Mutations in a minibinder designed against a heme-binding protein

The target is a heme-binding protein from Pseudomonadota.

Target sequence: MELPTKKVLTLEAAKAAMAACEATANRNGWKVVIAIVDDGGHAILVQRLDGTQWSSIDTALGKARAAIAWKRPTRLLEEMVNTGRTSFLSVPGPFAFLQGAVPVETGGQVIGAIGVSGVKASDDEIVAIAGAAVIT

Starting binder sequence: GEKIMDKDLDRTLAEIARSLYGARSYGSKYSGEMKKLRKEVAKLYKELAKLLVLESNIDKLSKKEKKELKKREKKLAKQIKKAKKKVKKAAQ

Predicted structure:
Amino acid sequence: MELPTKKVLTLEAAKAAMAACEATANRNGWKVVIAIVDDGGHAILVQRLDGTQWSSIDTALGKARAAIAWKRPTRLLEEMVNTGRTSFLSVPGPFAFLQGAVPVETGGQVIGAIGVSGVKASDDEIVAIAGAAVIT
Amino acid sequence: GEKIMDKDLDRTLAEIARSLYGARSYGSKYSGEMKKLRKEVAKLYKELAKLLVLESNIDKLSKKEKKELKKREKKLAKQIKKAKKKVKKAAQ
């Protein structure tokens, strides 16, 4: 039996993604926490820009965990809850089903996620997308 | 400080990227066209990030370096506009 291989989101790649997130946030004057997690949902990098409220720390991590756990933008998870599937909130784990996180992919394989919290959820997502986009 | 870069570049690029990531949320695979567009968008984000670092240090730039920054910004703006058109076509 031959087992499949998987690509790993390295610290070097996470740093490149973080730089793009930070540049986007800073240009817009957005004070956010940016969390980058591996394919197991474990933090590789967490960055709190100065002035960001501390409630955004666990929120950004929770969004990133949800994005990797369901391998999709958390916008879709939030929509599911908001349109009536509230039983979804009973799923065990520290997840934040709030827009602001997206998977990180390479060659069609999901290898991690970026979650962002601190400003309007759609703007949080813009920051997350900027980071994810530089990994191909 | 002094601002050379068009304010709308990063927002426009984010709109393009959101469309590409939305398309990928439908499954484990994406078209070769979308893969190429993601690589193109990644290059644009890398260039934007470099220019933003230069702009944040604009007071340390020579007159020649500021002129080069403006030239690179104009080129980036054209590339972003082209990428937006490609993504719109791919989404149809």

All structures and binding effects described here are computed, and would have to be confirmed by experiment.

Trial 1 makes K46→V in helix 2 of the starting binder, which is the reference until a variant improves on it. K46 rests against target V134. By the model, the variant is about as likely to bind. The shorter valine only grazes V134, which suggests that close packing here matters little. The reference keeps K46.

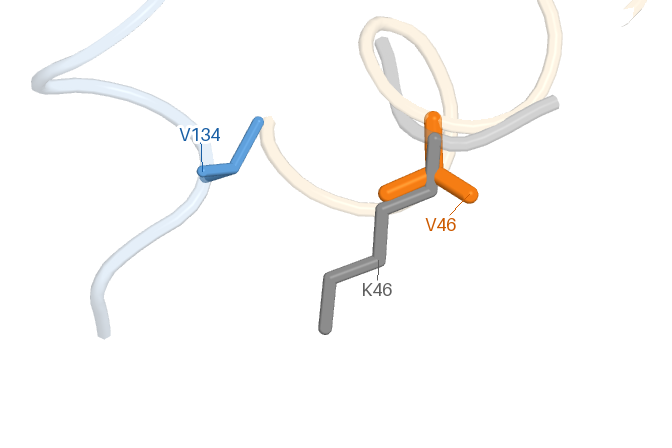
Binder K46→V beside target V134, with the old side chain in gray, the new one in orange and target residues in blue. Only one of the repeated predictions is pictured each time, with dashes for its possible hydrogen bonds; the text goes by what most predictions agree on, which may be fewer bonds.

Trial 2 makes R18→T in binder helix 1. The arginine forms a salt bridge with target E125, hydrogen-bonds to the backbone of target S122 and lies against target I129. The model rates the variant less likely to bind, and R18 stays. No reliable pose emerges, but threonine probably lacks both the reach and the charge to replace arginine.

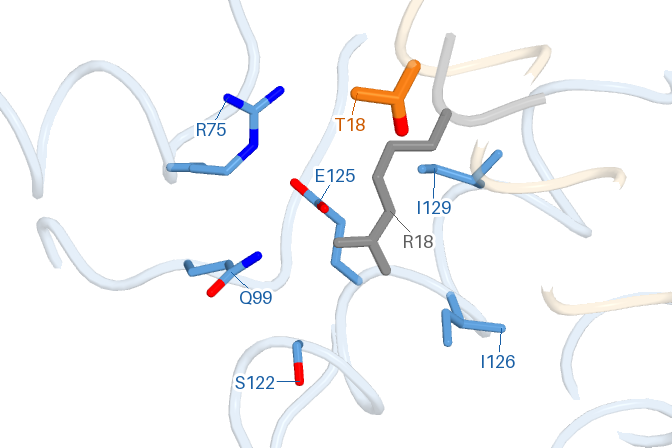
Binder R18→T, with target residues including S122, E125 and I129.

In trial 3, K3→S changes a binder loop residue that has no stable contact with the target. The predicted likelihood of binding is essentially unchanged, and the mutation is not kept. Serine makes no lasting contact either, and new packing of binder D10 against target T24 brings no evident benefit.

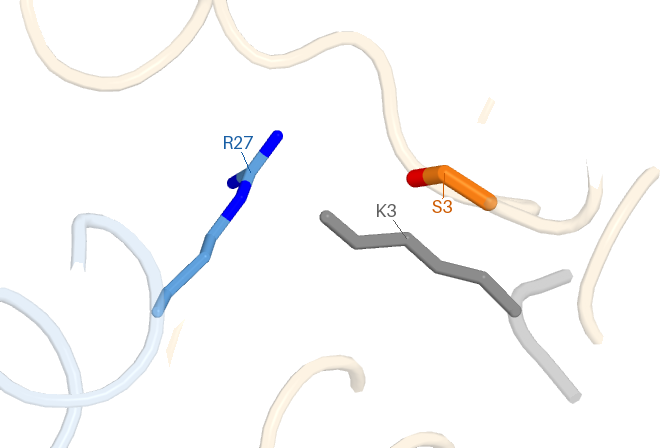
Binder K3→S near target R27.

Trial 4 combines R24→H and Y45→E. Binder R24, in a loop, just brushes target E105 and G108, while Y45 in helix 2 covers target A130, A133 and V134. The pair is far less likely to bind, by the model, and is dropped. The variant cannot be placed with confidence. A charged glutamate on a nonpolar patch is a plausible cause, although the two mutations are not tested separately.

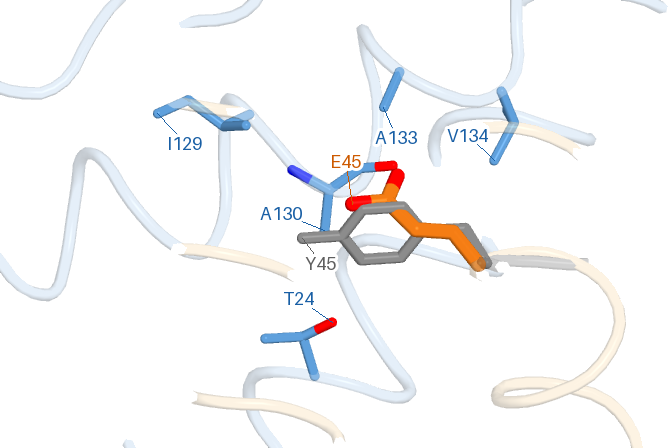
Binder Y45→E, laid onto the reference pose, with target residues including A130, A133 and V134.

Trial 5 pairs A17→Y in binder helix 1 with L52→M in helix 2. A17 scarcely reaches target I129, and L52 sits against target A23 and R27. The model finds this variant far more likely to bind, and it becomes the reference. Y17 lies across target I129 and A133, M52 adds target T24 to the leucine's contacts, and binder Y45 now also meets I129. Both new side chains seem to cover the target helices more fully, but this trial alone cannot divide the credit.

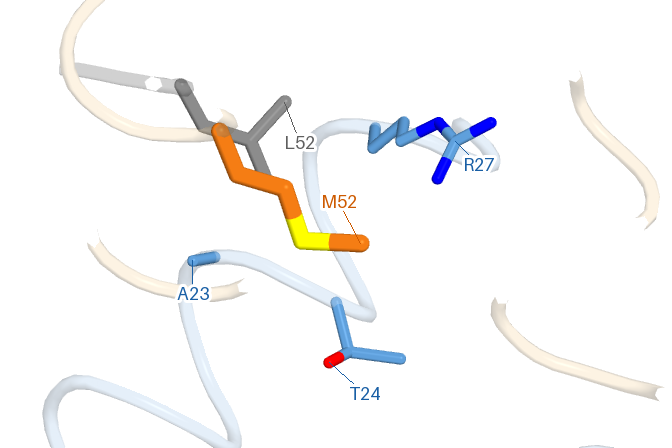
Binder L52→M beside target A23, T24 and R27.

Trial 6 alters the binder's loops with D6→Y and Y26→I. D6 makes a backbone hydrogen bond to target R27, and Y26 rests on target P73 and P103. Binding is predicted to be about as likely as before, so the reference stands. Neither new residue holds a contact with the target. Elsewhere, binder R38 trades its salt bridge with target E105 for a hydrogen bond to the backbone of target I135. Binder Y17 and L48 gain packing while Y45 and K46 lose some, so the changes may offset one another.

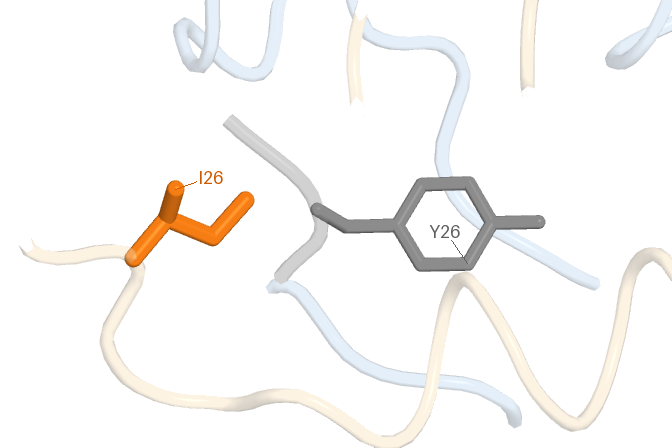
Binder Y26→I, with the old binder laid onto the new pose and no target residue near enough to draw.

Trial 7 applies the reversion M52→L to the binder methionine that touches target A23, T24 and R27. This leaves the design less likely to bind, by the model, and M52 is retained. Leucine keeps A23 and R27 but loses T24, and binder R18 comes away from target I129. The longer, flexible methionine probably fits this helix better, and appears to account for part of the gain in trial 5.

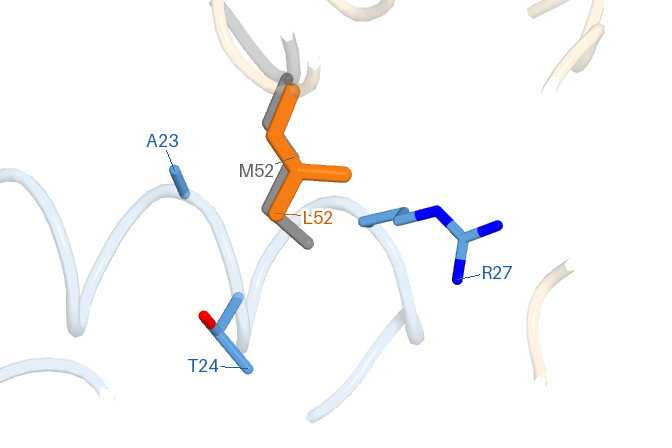
Binder M52→L beside target A23, T24 and R27.

In trial 8, M5→L replaces a binder loop residue that only skims target R27. The model judges the variant more likely to bind, making it the new reference. L5 packs against R27 and makes a backbone hydrogen bond to it. The branched side chain may help settle the loop against the arginine.

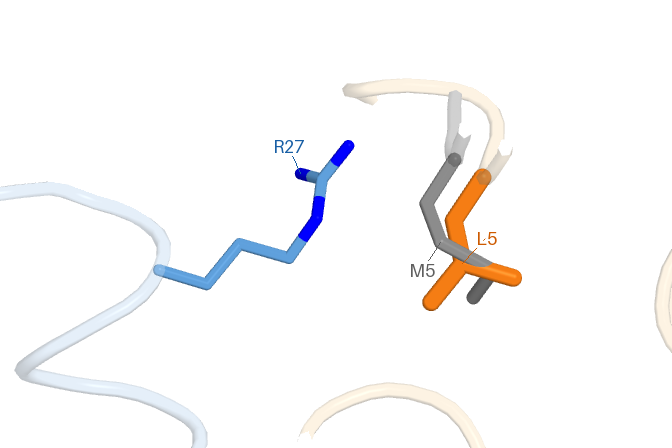
Binder M5→L beside target R27.

Trial 9 introduces A23→R in binder helix 1, where the alanine makes marginal contact with target L76. Binding becomes far less likely in the model, and the mutation is discarded. The arginine merely grazes target L76 and E79. Binder L5 loses its hold on target R27 and M52 loses target T24, although binder D10 and A14 gain contacts. The local contacts do not explain so large a drop; the bulky side chain may disturb how the binder sits.

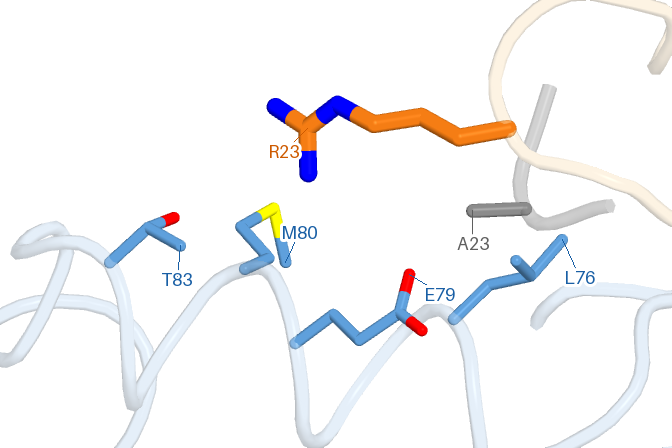
Binder A23→R near target L76, E79, M80 and T83, with the old binder laid onto the new pose.

Trial 10 makes R38→M and K46→H in binder helix 2. R38 forms a salt bridge with target E105, and K46 leans on target V134. By the model, the result is far less likely to bind, and neither mutation is kept. M38 has no stable partner, whereas H46 retains V134 and hydrogen-bonds to its backbone. The pose shifts, with binder Y26 leaving target P73 and P103 and L5 no longer packing against target R27. The missing salt bridge may contribute, but it also disappears in trial 6 without a penalty, and neither mutation is isolated here.

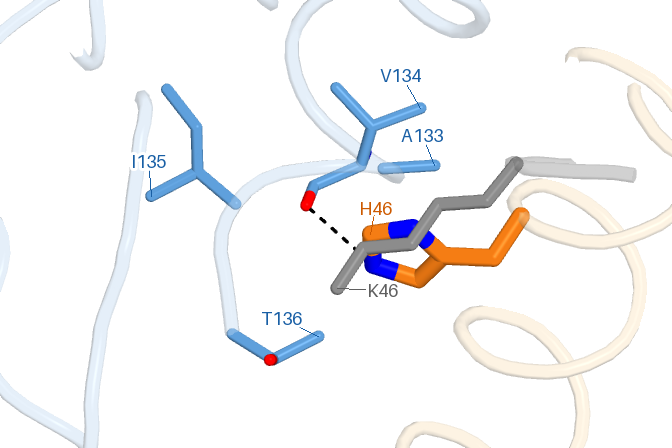
Binder K46→H beside target A133, V134, I135 and T136.

Trial 11 tests Y17→R at the binder tyrosine that covers target I129 and A133. The model makes this variant less likely to bind, so Y17 remains. Arginine reaches both residues and target A132 as well, but binder A49 loses target A20 and M52 loses target T24. An aromatic ring probably suits this nonpolar surface better than a flexible, charged chain.

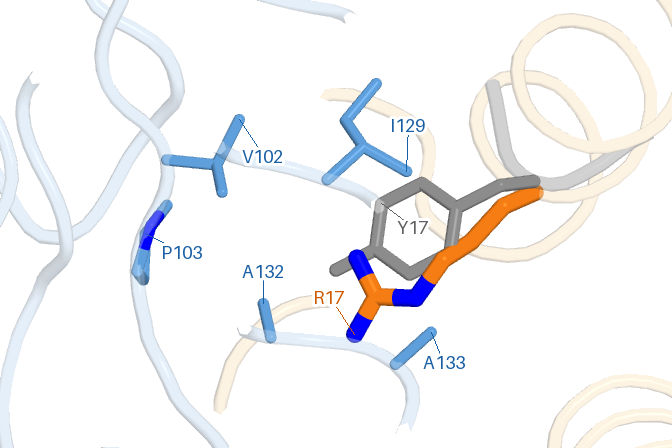
Binder Y17→R with target V102, P103, I129, A132 and A133.

Trial 12 combines D6→F with A14→L. In the reference, binder D6 lightly touches target R27, and A14 in helix 1 just reaches target I126 and I129. The predicted chance of binding falls steeply, and both mutations are dropped. There is no dependable pose to inspect. Leucine may be too large for the space at position 14, though an effect of F6 cannot be excluded.

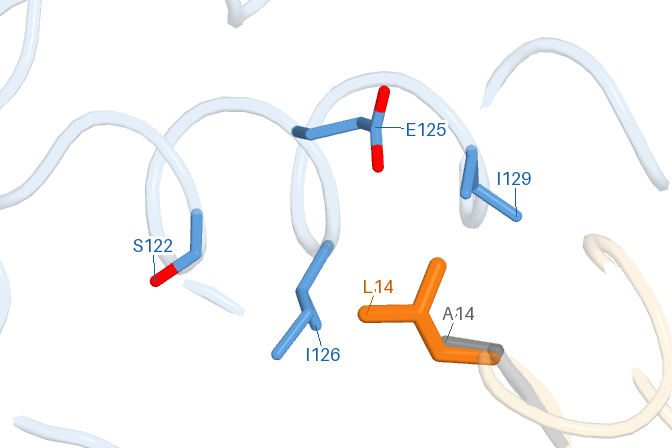
Binder A14→L, laid onto the reference pose, with target S122, E125, I126 and I129.

In trial 13, A42→L and A49→G replace alanines of binder helix 2 that rest on target T136 and A20, respectively. This variant is far less likely to bind, according to the model, and the reference is unchanged. L42 adds target A133, while binder Y17 loses that residue and G49 makes no stable contact. Leucine may crowd out the tyrosine, and glycine may loosen the helix as well as giving up A20; either or both could be responsible.

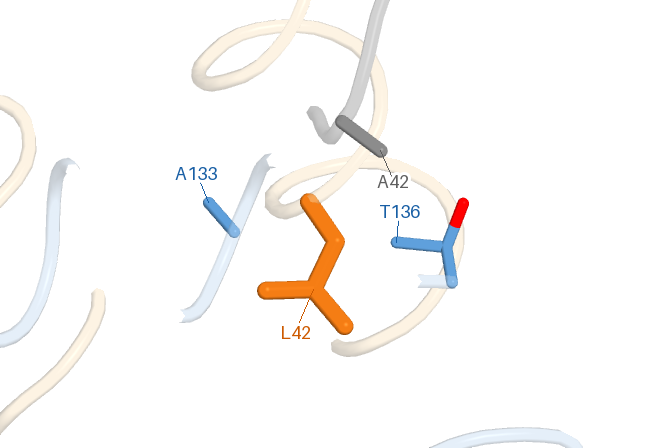
Binder A42→L beside target A133 and T136.

Trial 14 makes A14→K alone, at the binder alanine that skims target I126 and I129. The model rates it far less likely to bind, and A14 stays. The variant yields no trustworthy pose. Together with trial 12, this suggests that helix 1 passes too close to the target here to accept a large side chain, whether charged or nonpolar.

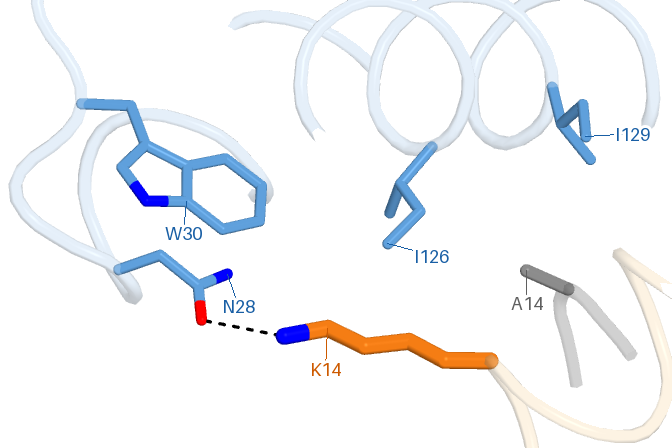
Binder A14→K with target N28, W30, I126 and I129.

Trial 15 makes Y45→F, removing the hydroxyl from the binder ring that lies on target I129, A130 and A133. The variant is more likely to bind, by the model, and takes over as the reference. F45 keeps the same contacts, and binder A14 now packs against target I129. The patch seems to prefer a wholly nonpolar ring, which is consistent with the result for the glutamate variant in trial 4.

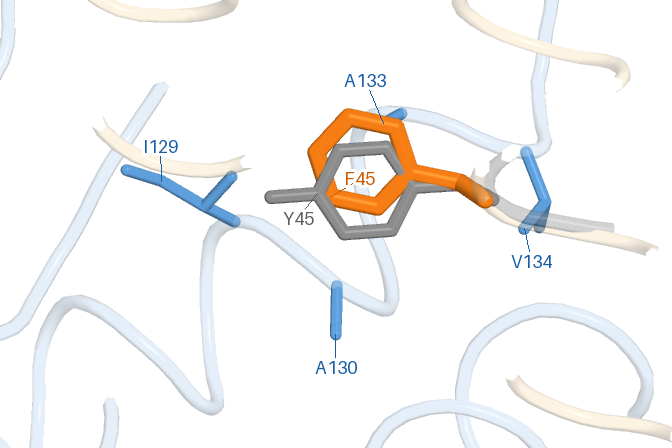
Binder Y45→F beside target I129, A130, A133 and V134.

Trial 16 applies the reversion Y17→A to the binder tyrosine resting on target I129 and A133. In the model, binding is far less likely, and Y17 is retained. Alanine hardly reaches I129, and binder Y30 loses its packing and hydrogen bond with target G108. The ring probably fills space that a methyl group leaves empty, which supports a substantial role for Y17 in trial 5.

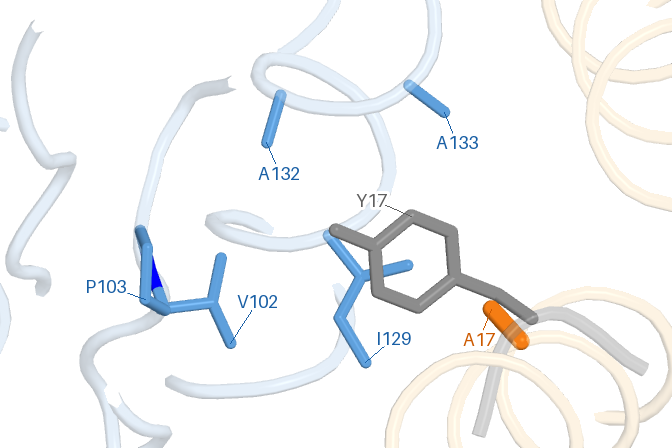
Binder Y17→A with target V102, P103, I129, A132 and A133.

The best design is the reference from trial 15, which carries M5→L, A17→Y, Y45→F and L52→M. By the model, it is far more likely to bind than the starting binder, and its interface is predicted with confidence.

Final binder sequence: GEKILDKDLDRTLAEIYRSLYGARSYGSKYSGEMKKLRKEVAKLFKELAKLMVLESNIDKLSKKEKKELKKREKKLAKQIKKAKKKVKKAAQ

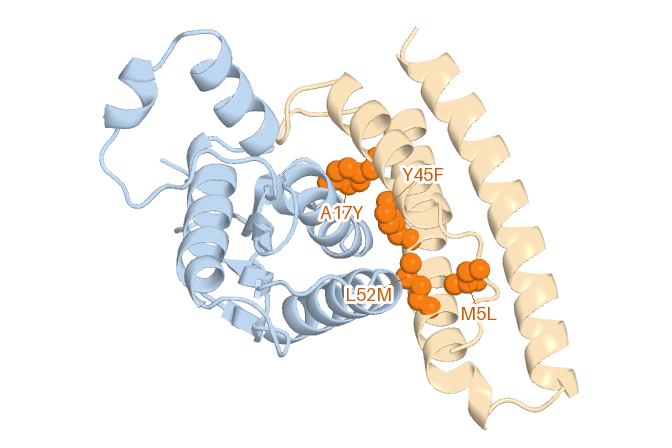
The final complex, with the target in pale blue, the binder in pale orange and the side chains that differ from the start as orange spheres.

The predictions favor a binder that covers the nonpolar helical patch of target I129, A130 and A133 with aromatic rings, here tyrosine at binder position 17 and phenylalanine at 45. On the target helix bearing A23, T24 and R27, they favor methionine at binder position 52, with leucine at 5 in the loop beside R27. Around this packing, binder R18 pairs with target E125 and is preferred over threonine. Binder R38 pairs with target E105, though its individual value is less certain.

The predictions also favor keeping alanine at binder positions 14 and 23. They argue against long, charged side chains at those sites and against a small or charged residue at 17. Leucine at 14 or 42, glutamate at 45 and glycine at 49 also look unfavorable, but that evidence comes only from paired mutations.